Tuning a minibinder against adenylate kinase

The starting design is a 72-residue minibinder whose two helices and connecting loop lie against adenylate kinase from Enterobacterales. Nothing here is measured: all structures and binding effects are computational predictions.

Target sequence: MRYIMLIFIAGVHGVGKGYLCKKYVENNKAIHKSASQLIREYGQIELPTSKLTENIDRNQLILLAAIDNLTQNGCMLLLDGHFALVSKDGIITEIEIDVFERLNPDGVILLQNDIGLITQRITERDSNAIQYDINSLIEHETNNAKKICTDLDIPLKELYSASIKDFSDAIEEIKYECITRT

Starting binder sequence: MSEKLKKKMQEFLELTKSQSKKYEELEAAGEVDDDDELPGDLDFQLGAAQVLVSLRELLDAAQEDKEEAAKQ

The binder's first helix sets Met9, Phe12 and Leu13 against a target patch around Tyr42 and Leu63. Its second helix lays leucines and valines on nonpolar surface, and its loop reaches target Lys88. Each mutant is made from, and compared with, the best binder so far, called the template.

How would you characterise the effect of S20T with L42F? Binder Ser20 rests on target Gly43, and binder Leu42 on target Leu85. It is unfavourable: predicted binding suffers, and the start remains the template. Thr20 hydrogen-bonds to the Gly43 backbone and Phe42 adds target Ser87 and Thr93, so the contacts offer no clear reason for the loss.

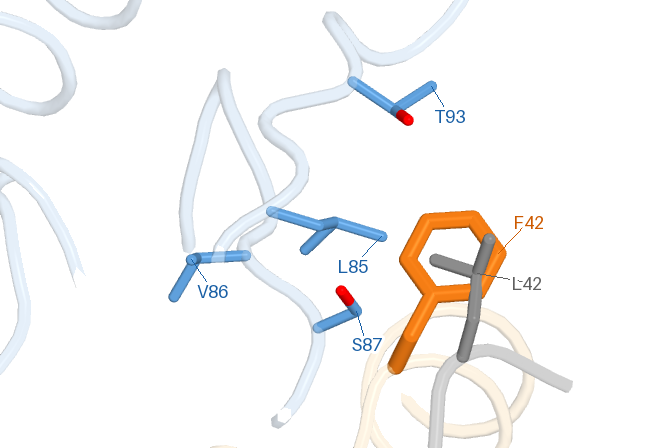
L42F near target Leu85, Val86, Ser87 and Thr93, with the old side chain gray, the new one orange and target residues blue. Dashes in these pictures mark polar contacts in a single prediction; the text counts only contacts that most of the models share.

Binder Arg56 lies against target Leu6 and Leu103 and hydrogen-bonds to the Asn104 backbone, while binder Gln63 only grazes the target. How is binding affected by R56Y with Q63T? Very negatively, by prediction, and both are dropped. Tyr56 keeps the leucines but hydrogen-bonds to target Arg2 instead, and Thr63 meets target Tyr3. A rigid ring may be a poor stand-in for flexible, charged arginine.

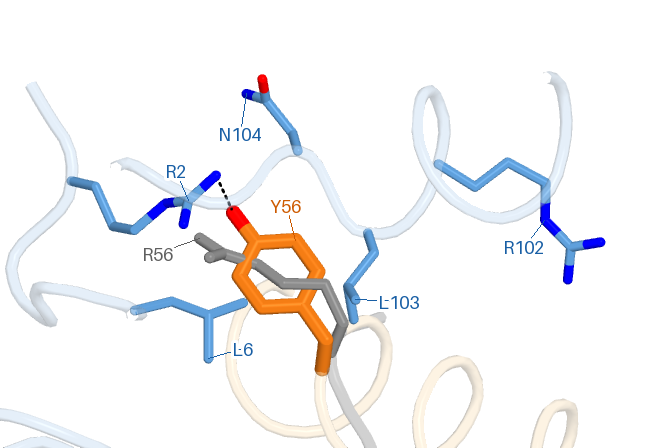
R56Y among target Arg2, Leu6, Leu103 and Asn104.

Is G40A with V51L bad news for binding? Binder Gly40 shares a backbone hydrogen bond with target Lys88, and binder Val51 sits on target Leu38 and Ile39. No, the prediction is neither good nor bad, and the template stands. Ala40 trades the bond for packing against Lys88, while Leu51 keeps valine's partners, suggesting room for a slightly longer aliphatic chain.

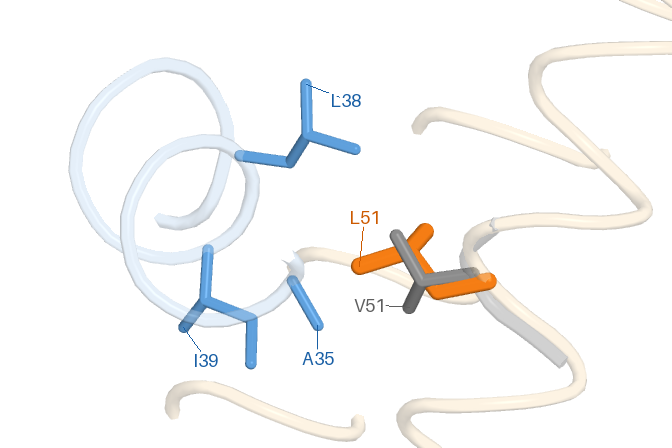
V51L beside target Ala35, Leu38 and Ile39.

What would you expect S20L with G40L to do, given that the serine touches target Gly43 and the glycine bonds to target Lys88? Probably strengthen binding, the model says, and this mutant becomes the template. Leu20 spans target Ile39, Gly43 and Gln44. Leu40 lies against target Ser87 and Lys88 while preserving the backbone bond. Both plausibly cover surface that the small residues left open, though their contributions cannot be separated.

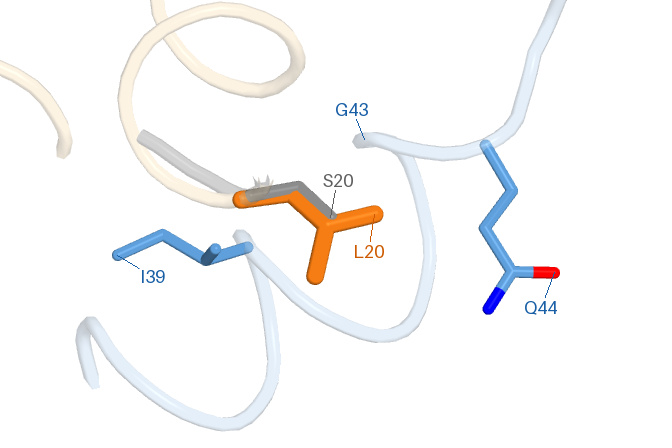
S20L beside target Ile39, Gly43 and Gln44.

Binder Glu14 now touches target Leu47, and binder Phe44 leans on target Ile39. What is the effect of E14D with F44Y? Favourable: computed binding improves, and both join the template. Asp14 has no lasting target contact, and Tyr44 stays on Ile39. Withdrawing a charge from a leucine or adding a hydroxyl might help, but the contacts do not settle it.

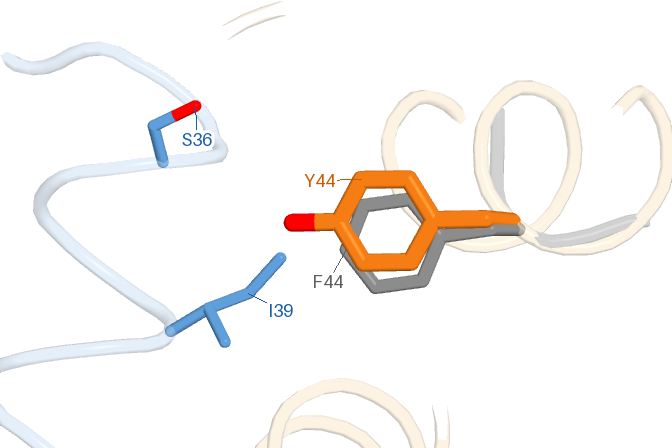
F44Y near target Ser36 and Ile39.

How does binding respond to A62G with E67W, where the alanine just brushes target Ile67 and the glutamate touches target Met1? Hardly at all in the prediction, so neither is kept. Gly62 and Trp67 have the same partners as before, suggesting that a large ring finds little to gain at the target's terminus.

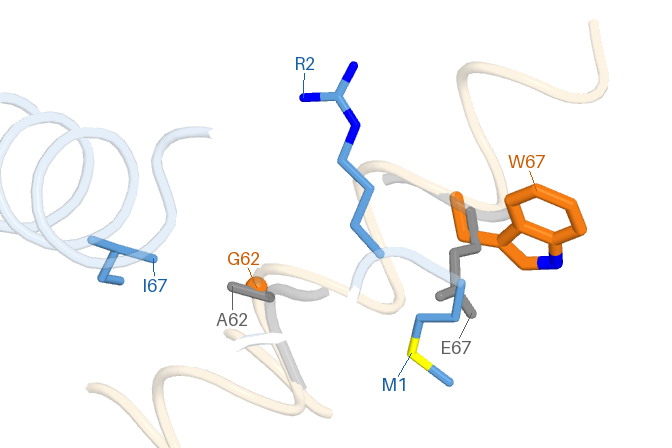
E67W and A62G near target Met1, Arg2 and Ile67.

Binder Met9 nestles among target Leu63, Leu64 and Ile67, and binder Phe12 against target Leu38 and Tyr42. May I ask whether M9N with F12V is bad news? Yes, very bad news for predicted binding, and the template is unchanged. The binder shifts. Asn9 hydrogen-bonds to target Tyr42 and Asn59 but leaves Leu64 and Ile67, and Val12 no longer reaches Leu38. The polar bonds apparently cannot repay the lost hydrophobic packing.

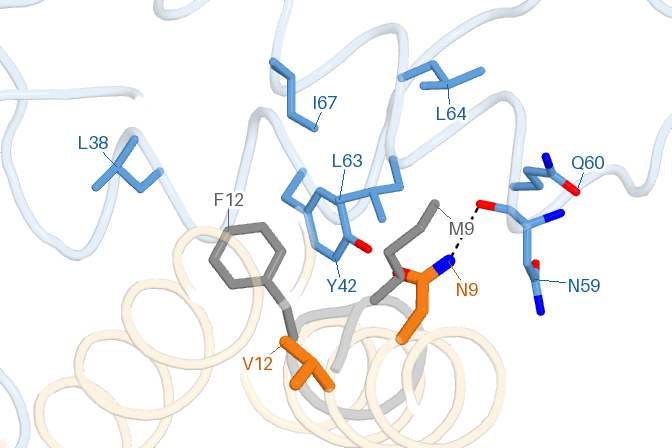
M9N and F12V among target Leu38, Tyr42, Asn59, Leu63, Leu64 and Ile67.

What, if anything, should R56A with L59F do? Binder Arg56 covers target Leu6 and Leu103, and binder Leu59 meets target Ile67, Leu70 and Thr71. The pair is expected to weaken binding and is discarded. Ala56 retains only Leu103, while Phe59 gains target Ile4 and Leu77 but gives up Thr71. Shortening the arginine may be the cost, though the bulkier ring could share the blame.

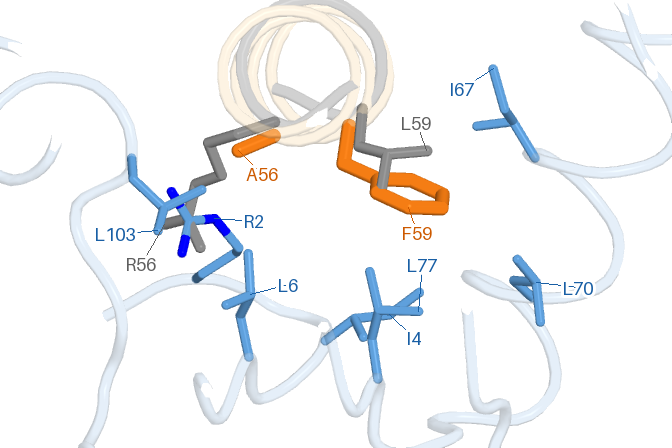
L59F and R56A among target Ile4, Leu6, Ile67, Leu70, Leu77 and Leu103.

Binder Lys17 now only skims target Gly43 and Glu46, while binder Gln63 hydrogen-bonds to the backbone of target Arg2. How would you describe K17G with Q63E? As neutral: modelled binding is essentially unaltered, and the template stays. Gly17 scarcely meets Gly43. Glu63 loses the bond but rests against target Arg2, Ile4 and Thr71, perhaps an even exchange.

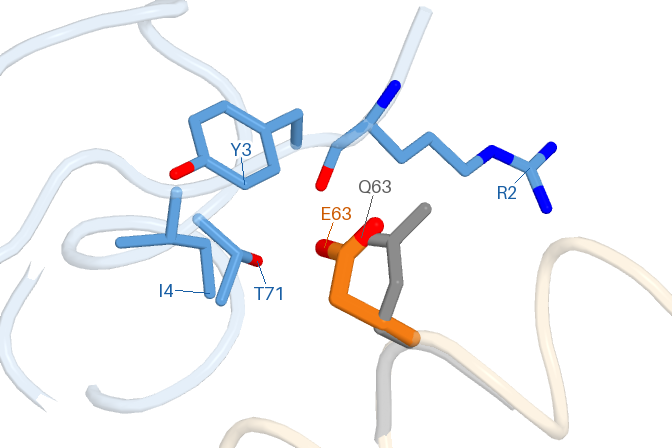
Q63E near target Arg2, Tyr3, Ile4 and Thr71.

How is binding affected by R56F with Q63Y, replacing the arginine on target Leu6 and Leu103 and the glutamine bonded to target Arg2? Negatively, in the computation, so neither carries forward. Phe56 touches both leucines and Arg2, while Tyr63 gives up the bond and moves to target Tyr3. Every replacement of binder Arg56 so far accompanies a loss, suggesting it offers more than packing, although it is never changed alone.

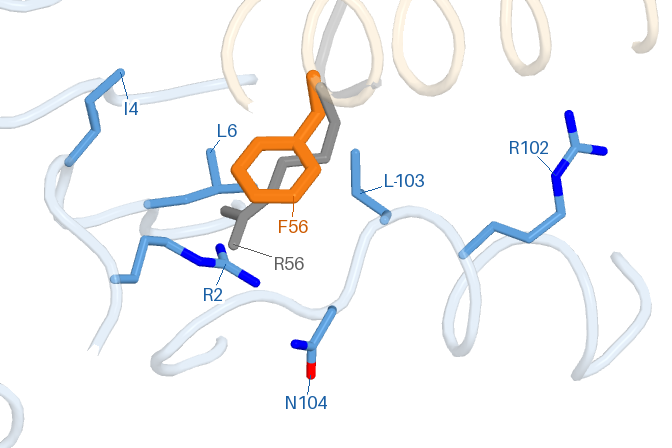
R56F among target Arg2, Leu6, Leu103 and Asn104.

Is E37Q with L59M bad news? The backbone of binder Glu37 bonds to target Ser36, and binder Leu59 sits on target Ile67, Leu70 and Thr71. No, nor good: predicted binding is about level, and the template holds. Gln37 turns to target His13 and Tyr132, and Met59 adds target Tyr3, Ile4 and Leu77. Touching more residues need not improve a design.

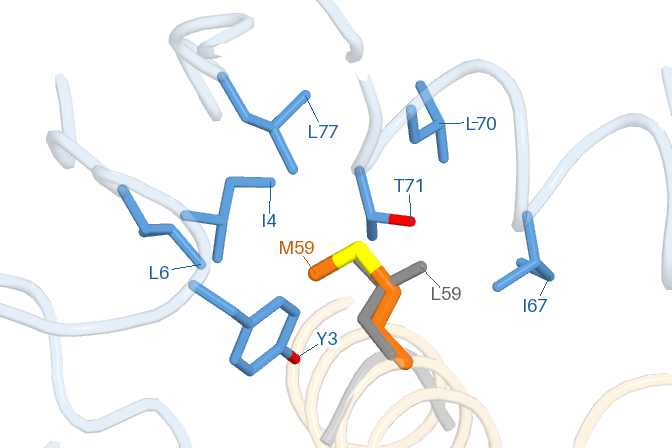
L59M among target Tyr3, Ile4, Ile67, Leu70, Thr71 and Leu77.

In the binder's loop, Asp36 has no stable partner and Leu38 barely reaches target His82. What would you expect of D36G with L38P? It probably strengthens binding, by prediction, and becomes the template. The Gly36 backbone hydrogen-bonds to target Arg40, as does binder Tyr23, while Pro38 only grazes target Ser36. Glycine permits unusual backbone angles and proline restricts them, so together they may favor a loop shape that fits better.

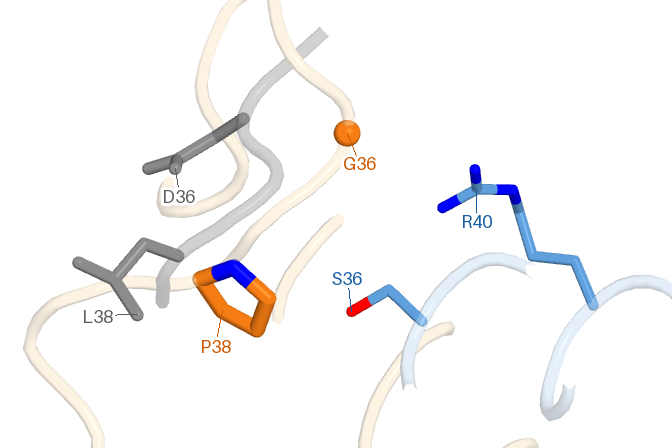
D36G and L38P near target Ser36 and Arg40, with the old binder laid onto the new pose.

How would you characterise Y44N with V51W? Binder Tyr44 now bonds to target Ser36 and leans on Ile39, and binder Val51 contacts target Leu38 and Ile39. Strongly unfavourable: computed binding suffers greatly, and both are rejected. Asn44 loses steady contact. Trp51 reaches target Tyr42, while binder Thr16 loses its bond to that residue's backbone. Crowding by tryptophan, loss of the tyrosine, or both may be responsible.

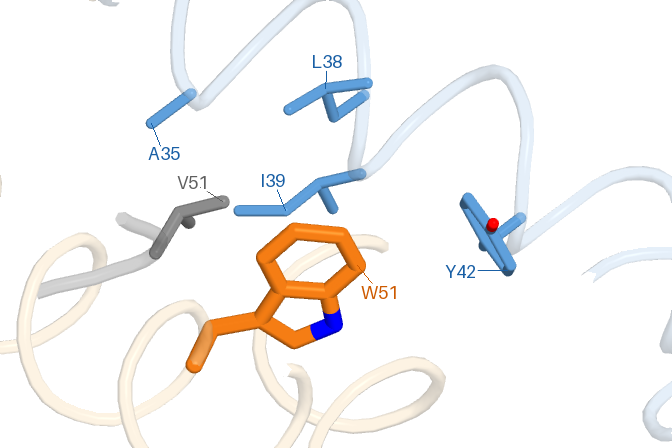
V51W beside target Ala35, Leu38, Ile39 and Tyr42.

Binder Glu31 forms a salt bridge with target Lys88, and binder Leu46 touches target Leu85. How is binding affected by E31D with L46A? It isn't, really, in the model, and the template remains. Asp31 preserves the bridge, while Ala46 nearly lets go of Leu85, suggesting that this contact matters little.

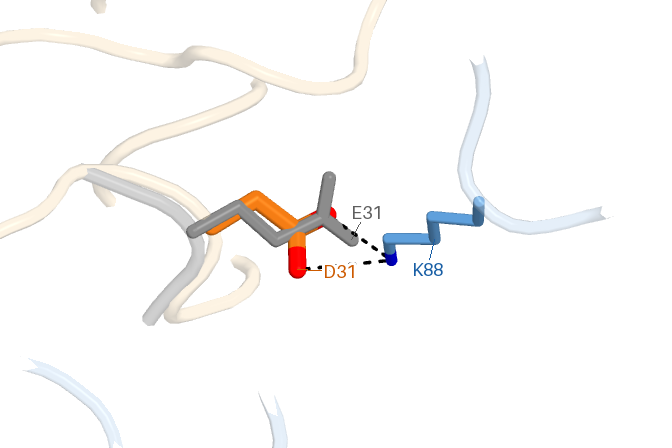
E31D beside target Lys88.

Would L46I with L59I be bad news, when binder Leu46 lies on target Leu85 and binder Leu59 on target Ile4, Ile67, Leu70 and Thr71? Neither good nor bad for predicted binding, so neither is adopted. Ile46 just brushes Leu85, and Ile59 keeps only Ile67 and Thr71. Both sites seem to tolerate another aliphatic shape.

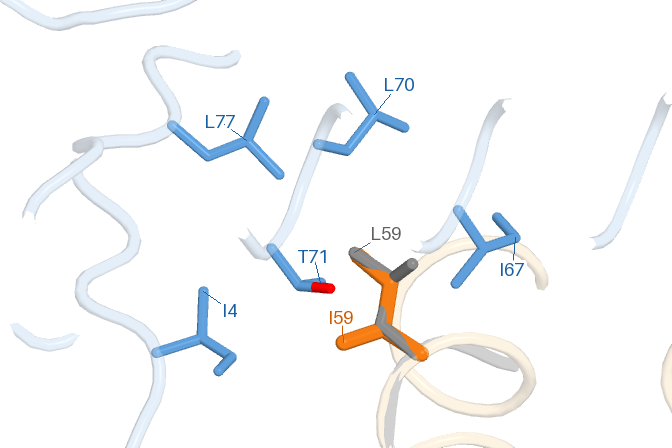
L59I among target Ile4, Ile67, Leu70 and Thr71.

The best design overall carries E14D, S20L, D36G, L38P, G40L and F44Y. It is predicted to bind far better than the start, with a confidently modelled interface.

Final binder sequence: MSEKLKKKMQEFLDLTKSQLKKYEELEAAGEVDDDGEPPLDLDYQLGAAQVLVSLRELLDAAQEDKEEAAKQ

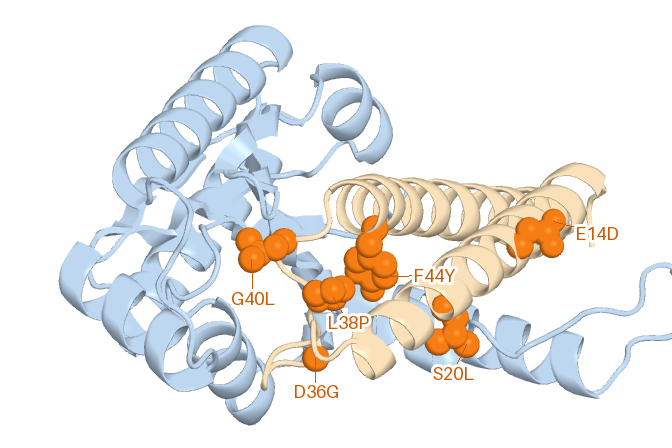
The final complex, with the target pale blue, the binder pale orange and side chains that differ from the start as orange spheres.

The predictions favor a binder that covers the target's Leu38, Ile39, Tyr42, Leu63 and Ile67 with hydrophobic side chains: methionine at 9, aromatic rings at 12 and 44, leucine at 20, and moderate aliphatic residues at 51 and 59. They also favor keeping binder Arg56 against target Leu103 and Asn104. In the loop, they favor Gly36 with Pro38 near target Arg40, and Leu40 with its backbone bonded to target Lys88. Binder positions 17, 46, 62 and 67 appear forgiving. Bearing in mind that the substitutions come in pairs, the changes to avoid are smaller or polar residues at 9 and 12, asparagine at 44 with tryptophan at 51, threonine at 20 with phenylalanine at 42, and a ring or alanine in place of Arg56.